The target was a YdhG-like domain-containing protein.

Target sequence: MEPVKITYESIDDYITQAPLEIRKKLEAVRKVIHEAAPEAEEKISYQMPTFFLHGNLVHFAAFKKHIGFYPAPSGIEAFQEELAQYKGAKGSVQFPLDKPLPLDLISRIVKFRAAENREKAAAKAKK

Starting minibinder sequence: SPLKEMAKIFIEAARKHPEDSSEIMPILIDVIQEIIEDVPNAREEIEELVKAMKKSGANFPKSIIELIKNFLSQ

Structure prediction before any mutation:
């Protein structure tokens, strides 16, 4: 197994360096996040794919058997019933690579997080 | 392992950017759990990460500390 490259310049770079068999799934996650939050900017944070909208919005990463999705603790809490079928923690959820990705659920979580970030930004601007 | 190196990045990030803790710690937990489950020499790697965590001086959630303690006590 080749060493994990720890310096990624973009989400494109990250996906290109991922194993061939999972690249379509990574692109599907990237696409659904972009569609749910079209104003969000792509970036790399902590050597992970990141979307930014008035602050960090969501992160995701490829692991051996799953994609890790990190929509902040509020994103996990707001969807905890629908996320209960997946392994996860306070601010994370794991989507198995050997099963279909829940793209509609990801979209709804991202829209929730985007609304939170816009609301916080709007409140900060009025002060 | 590659997971160990990834965990070190998050430990360093916790030191440099304590204001980002709510974003960093869920990811670090996920990586540590993956090491415990999938890395053949997990104990050695977790012990190395504990050293890095202590060296960093950063504050780590009780959940991470307990996960590590439970694994190492086995």
């Amino acid at each position: 197994m080749e060493p994990v490259k720890i310096t990624y310049e973009s989400i494109d770079d990250y996906i290109t360096q991922a194993p061939l068999e999972i690249r379509k799934k990574l692109e599907a996650v990237r696409k659904v996040i972009h569609e749910a939050a079209p104003e969000a900017e792509e970036k790399i944070s902590y050597q992970m794919p990141t979307f930014f909208l008035h602050g960090n919005l969501v992160h995701f990463a490829a692991f051996k058997k799953h994609i890790g999705f990190y929509p902040a603790p509020s994103g996990i809490e707001a969807f905890q019933e629908e996320l209960a079928q997946y392994k996860g923690a306070k601010g994370s959820v794991q989507f198995p690579l050997d099963k279909p990705l829940p793209l509609d659920l990801i979209s709804r979580i991202v829209k929730f997080r985007a609304a939170e970030n816009r609301e916080k930004a709007a409140a900060k601007a009025k002060k | 392992s590659p997971l160990k190196e990834m965990a070190k990045i998050f430990i360093e990030a916790a030191r440099k950017h304590p204001e980002d803790s709510s974003e960093i710690m869920p990811i670090l937990i996920d990586v540590i759990q993956e090491i415990i489950e999938d890395v053949p020499n997990a104990r050695e790697e977790i012990e190395e990460l504990v050293k890095a965590m202590k060296k960093s001086g950063a504050n780590f959630p009780k959940s991470i500390i307990e996960l590590i303690k439970n694994f190492l006590s086995q």

All structures here were modeled, so every effect on binding is a prediction rather than a measurement.

The first step assessed the binder's P26→Y variant, and its predicted binding was weaker than that of the starting design. P26, in the binder's second helix, had rested against the target's G91. The tyrosine variant could not be placed reliably on the target, so there were no new contacts to compare. A large aromatic ring may have been too much for a spot where compact proline approached the target's backbone. The starting design remained the current lead.

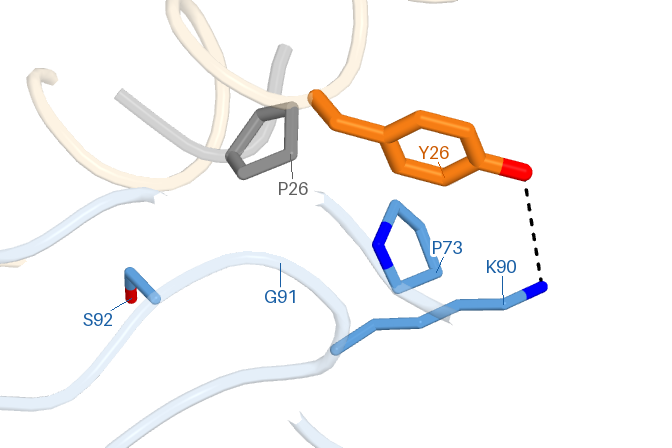
P26→Y near the target's P73, K90, G91 and S92, with the old side chain in gray, the new one in orange and target residues in blue. Throughout, dashed lines are the polar contacts of just the one model drawn; the text counts only contacts that most of the models share.

The mutation E5→F was expected to improve binding. In the binder's first helix, E5 had made no lasting contact, and phenylalanine only grazed the target's I6. Elsewhere, the binder's I9 settled against the target's Y46 and Q47, while its D20 lost a hydrogen bond to that tyrosine. The benefit may therefore have come partly from how the helix sat. F5 was carried forward.

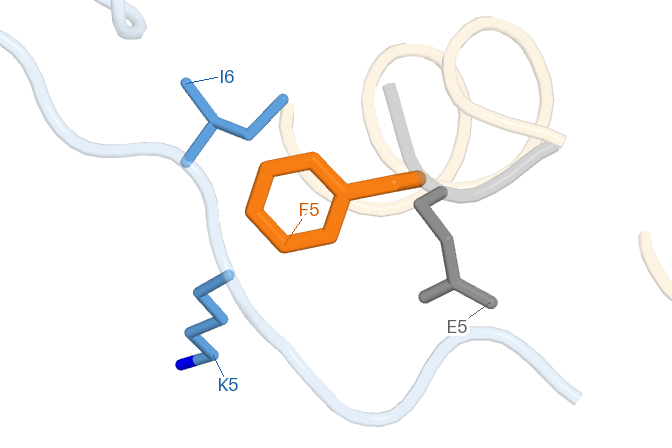
E5→F beside the target's K5 and I6.

F10→Y in the binder, when compared with the current lead, produced about equivalent binding in the model. F10 had lain against the target's Y46 and M48, whereas tyrosine held no stable contact, perhaps because its hydroxyl suited that nonpolar patch poorly. The binder shifted, picking up contacts with the target's A72, P73 and K90 and giving up others with M48, N56 and F63. These changes apparently balanced, and F10 stayed.

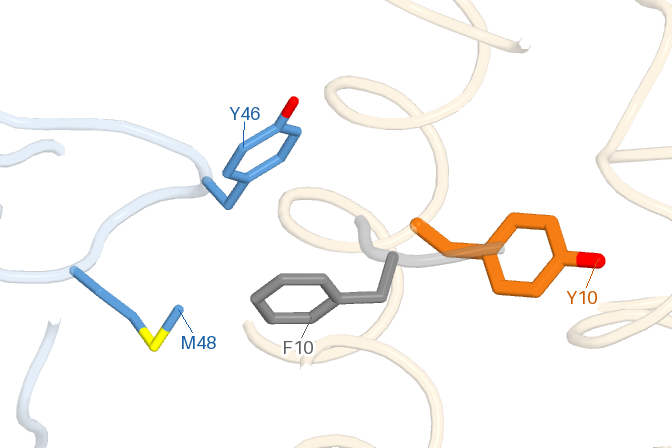
F10→Y with the target's Y46 and M48.

The E23→L mutant was predicted to bind the target much as the current lead did. E23, in the binder's second helix, had formed hydrogen bonds with the target's N56 and H59. Leucine could not make these, but leaned on the target's Y46 and H59. Among other rearrangements, the binder's D20 regained its hydrogen bond and its I9 lost contact. Such compensation may explain the even result, and the mutation was not kept.

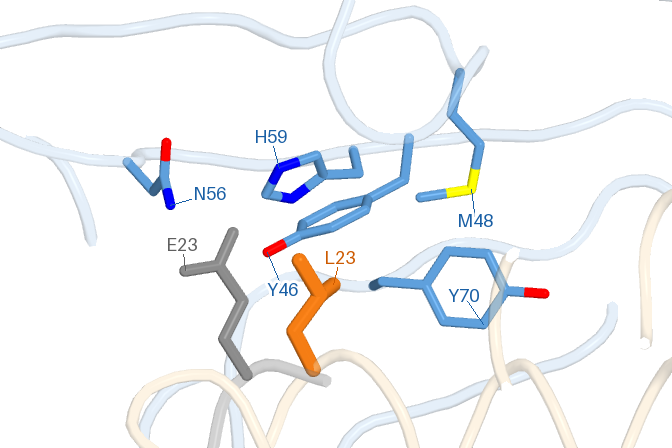
E23→L among the target's Y46, M48, N56, H59 and Y70.

The next step assessed D20→V together with D30→V, and computed binding was far weaker than that of the current lead. The binder's loop residue D20 had only brushed the target's Y46, while D30, in the second helix, had hydrogen-bonded to the target's Y70 and Q94. No dependable bound structure emerged for the variant. Valine's side chain cannot form such bonds and is a mediocre fit for helices, making position 30 the likelier cause, although this step could not separate the mutations. Both were dropped.

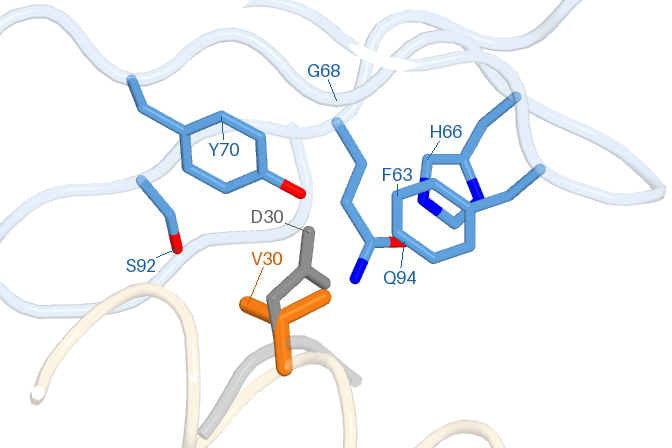
D30→V facing the target's F63, Y70, S92 and Q94.

I24→L was expected to leave binding essentially as it was. Both isoleucine and leucine at this second-helix position sat against the target's Y46. The two are equal in size and differ in branching, which suggested that this contact tolerated some variation in hydrophobic shape. The current lead kept I24.

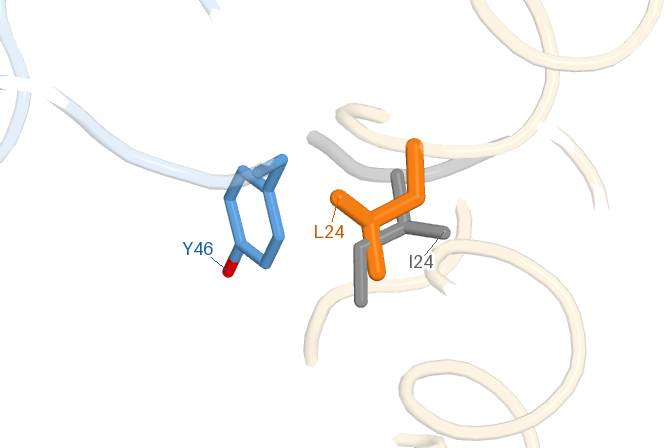
I24→L next to the target's Y46.

D20→K in the binder produced tighter predicted binding than the current lead showed. Lysine, like aspartate before it, made only glancing contact with the target's Y46. The gains appeared nearby: the binder's S22 met the target's P73, and the binder's E23 came to lie against the target's Y46 and hydrogen-bond to it. The loop mutation may have helped seat the beginning of the second helix. K20 joined F5 in the current lead.

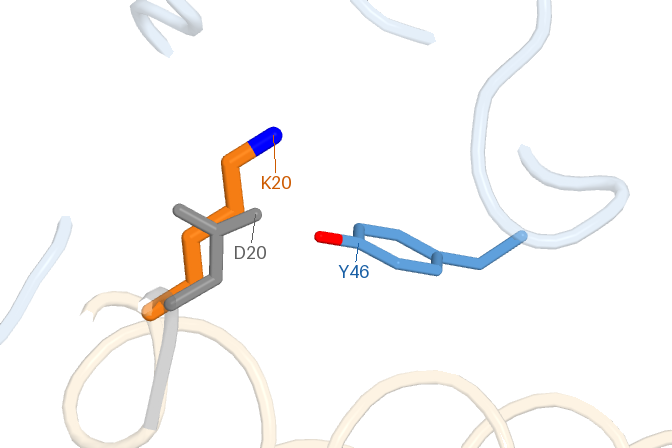
D20→K alongside the target's Y46.

The double mutant with F10→M and E23→H was modeled as binding about as avidly as the current lead. Methionine preserved the contact with the target's Y46 but not with M48. Histidine gave up glutamate's hydrogen bonds to the target's Y46, N56 and H59 and touched A72 instead. The binder's F5 also reached the target's K5, while its S22 lost contact. The contacts did not explain why these losses cost so little, and one mutation may have offset the other. Neither was retained.

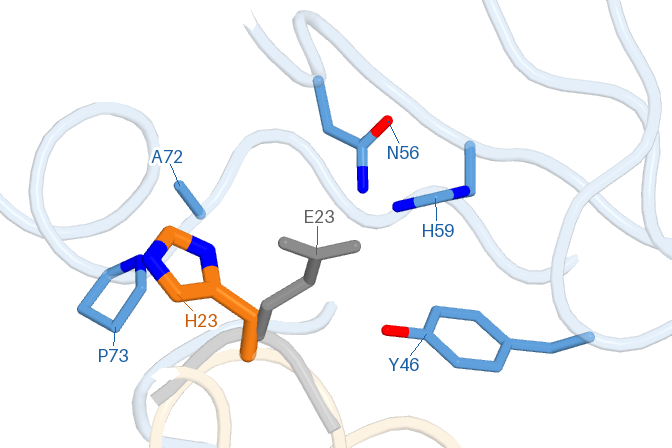
E23→H amid the target's Y46, N56, H59, A72 and P73.

For the variant combining P2→K and D38→Y, predicted binding was stronger than that of the current lead. At the start of the first helix, lysine kept proline's contact with the target's I6 and extended to V4. In the second helix, tyrosine exchanged aspartate's salt bridge with the target's K64 for contact along both K64 and K65. The binder's D30 lost its hydrogen bond to the target's Q94. The longer side chains plausibly covered more surface, but neither could be credited alone. Both were carried forward.

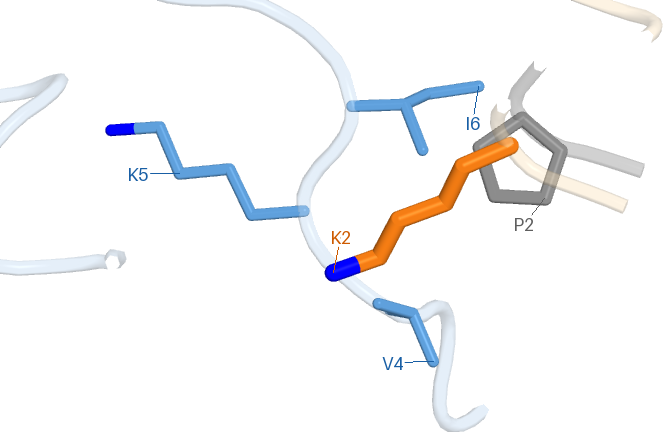
P2→K beside the target's V4, K5 and I6.

P26→L with I27→M was expected to weaken binding greatly. Leucine still met the target's G91, and methionine kept isoleucine's contacts with the target's M48 and Y70 while trading H59 for Y46. The binder's E23, however, lost its hydrogen bond to the target's Y46 and its close fit against H59. Reshaping these adjacent side chains may have disturbed the preceding turn of the helix, though the share of each was unclear. The current lead was unchanged.

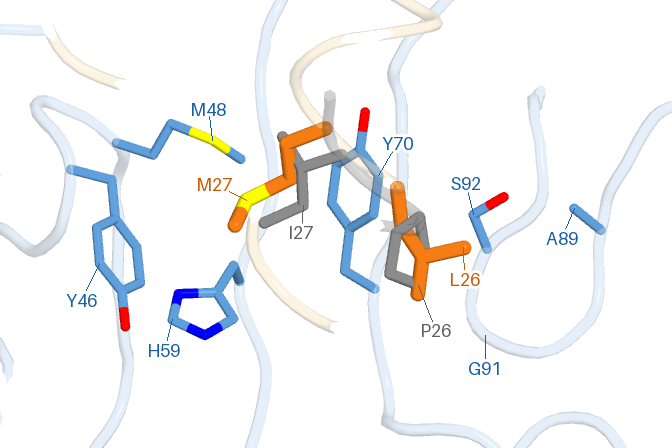
P26→L and I27→M with the target's Y46, M48, H59, Y70 and G91.

S22→T and D30→P in the binder, compared with the current lead, produced much looser computed binding. Threonine did not maintain serine's contact with the target's P73. D30 had lain against the target's F63 and Y70 and hydrogen-bonded to the latter, whereas proline merely skimmed the target's S92. Proline also lacks the backbone amide hydrogen that holds a helix together, so it may have distorted the middle of the second helix. Its effect was not isolated, and both mutations were discarded.

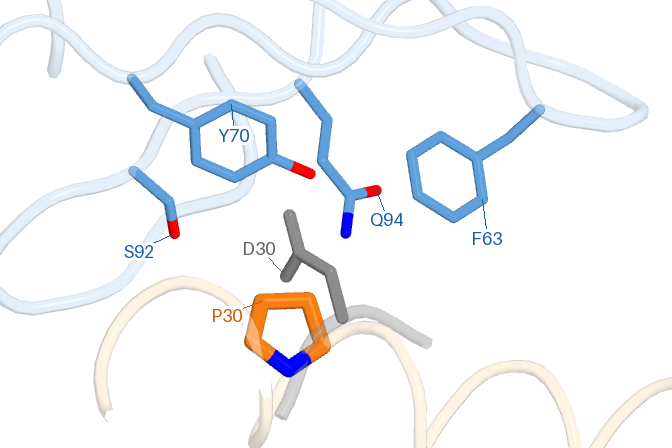
D30→P near the target's F63, Y70, S92 and Q94.

The E34→R mutant was predicted to bind far less avidly than the current lead. The binder's E34, in the second helix, had rested on the target's F63 and hydrogen-bonded to the backbone of K64. Arginine touched the target's F63 and H66 but lost that bond, and the binder's E23 lost its bond to the target's H59. A carboxylate can accept a hydrogen bond from a backbone amide, while arginine's side chain is a donor. Its positive charge may also have been unwelcome near the target's K64 and K65. E34 stayed.

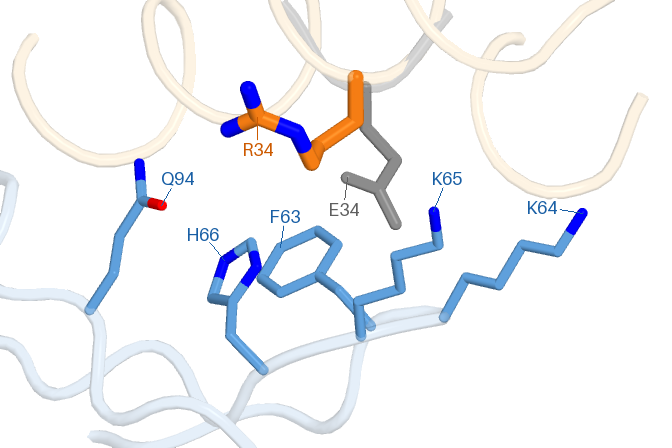
E34→R among the target's F63, K64, K65, H66 and Q94.

When the K20→R variant was assessed, its modeled binding was on par with that of the current lead. Both long, positively charged side chains made only slight contact with the target's Y46, and no other contacts changed. This loop position seemed not to distinguish between them, and K20 was retained.

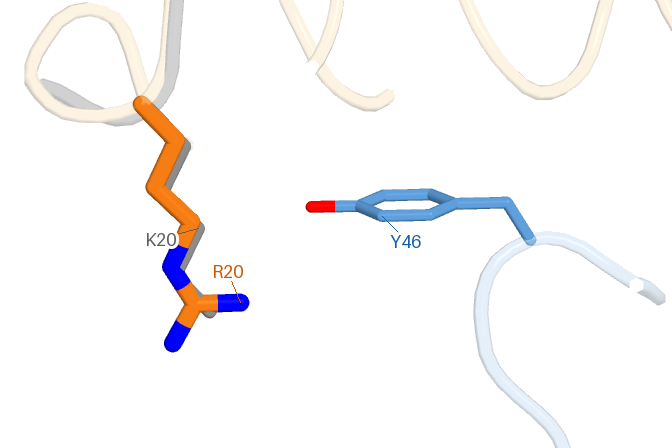
K20→R next to the target's Y46.

E34→K was expected to weaken binding sharply. Lysine lay against the target's F63 and H66 and hydrogen-bonded to Q94, but the bond to the K64 backbone disappeared. The binder's E23 also separated from the target's H59, and its V31 left the target's F63 as its M6 arrived there. A new hydrogen bond thus did not guarantee a better interface. The agreement with arginine suggested that this site favored a negatively charged acceptor, and the mutation was set aside.

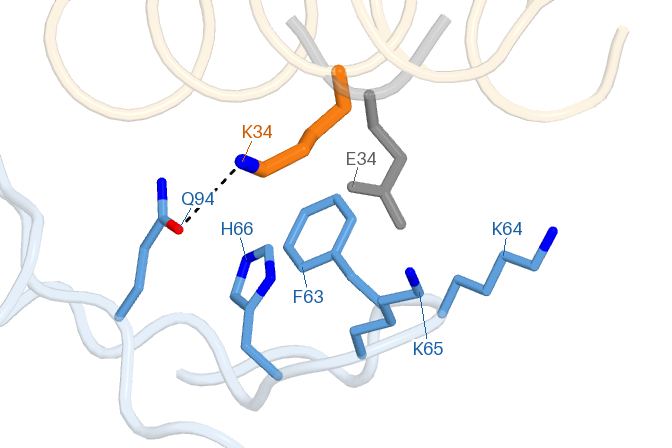
E34→K with the target's F63, K64, K65, H66 and Q94.

F10→L in the binder, set against the current lead, produced tighter predicted binding. Leucine kept phenylalanine's contact with the target's Y46 but no longer reached M48. The binder's I27 gained contact with that same tyrosine, while its E23 lost the hydrogen bond to the target's H59. A smaller, branched side chain may have let the two helices close more snugly around the tyrosine ring. L10 was carried forward.

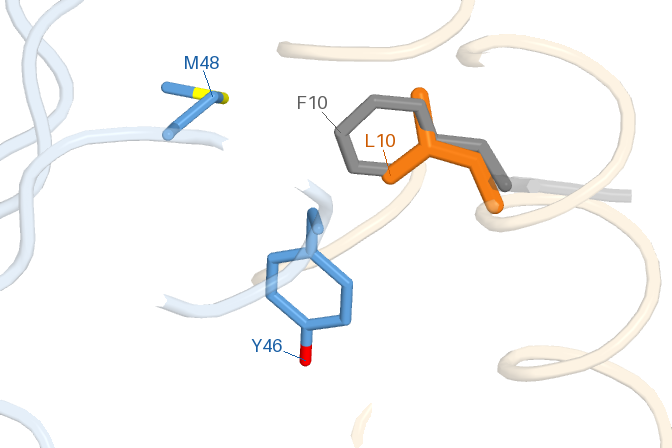
F10→L beside the target's Y46 and M48.

The I27→L mutant was computed to bind less avidly than the current lead. Both side chains contacted the target's Y46, M48 and Y70, and the binder's D30 even gained contact with the target's F63, so the contacts did not account for the decline. Isoleucine's branching may simply have matched this surface better. I27 was kept.

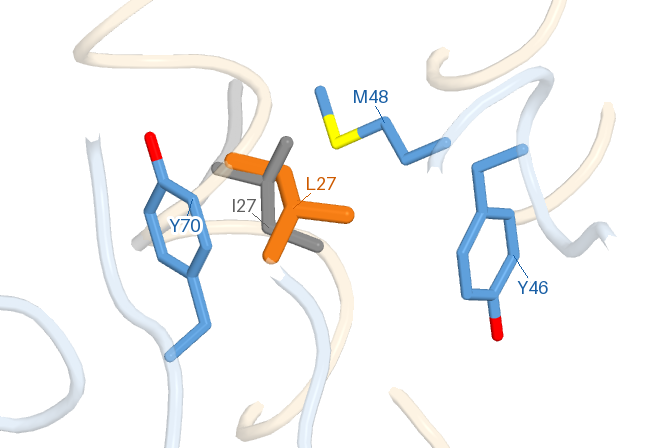
I27→L among the target's Y46, M48 and Y70.

The best design overall carried P2→K, E5→F, F10→L, D20→K and D38→Y. Its predicted binding was far stronger than that of the starting design, and its interface was modeled with confidence.

Final minibinder sequence: SKLKFMAKILIEAARKHPEKSSEIMPILIDVIQEIIEYVPNAREEIEELVKAMKKSGANFPKSIIELIKNFLSQ

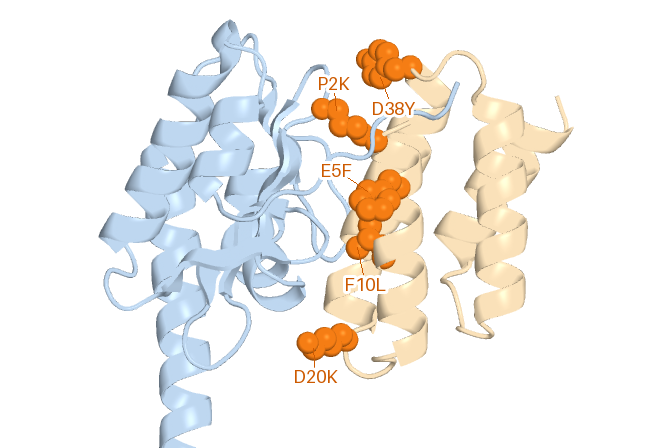
The whole final complex, with the target in pale blue, the binder in pale orange and the side chains that differ from the start as orange spheres.

Taken together, the predictions favored a binder whose first two helices presented a hydrophobic face to the target's Y46, M48, F63 and Y70. The binder's I9, L10, A13, I24 and I27 gathered around the target's Y46, its M6 and I27 covered the target's M48, and its L3 and V31 met the target's F63. Shape mattered unevenly across this face. Leucine was preferred to phenylalanine at binder position 10, equaled isoleucine at 24 and fell short of it at 27.

Along the second helix, the predictions favored keeping the binder's E34, bonded to the target's K64 backbone, and probably its D30, bonded to the target's Y70, although D30 was only changed alongside other residues. The binder's E23 was more replaceable than its hydrogen bonds implied. Around the edges of the binder's face, the preferred choices were phenylalanine at 5, lysine or arginine at 20, and lysine at 2 paired with tyrosine at 38.

The changes to avoid in the binder, by these predictions, were a positive charge at 34, a bulky tyrosine in place of the compact P26, and the paired mutations that removed D30 or replaced P26 and I27 together.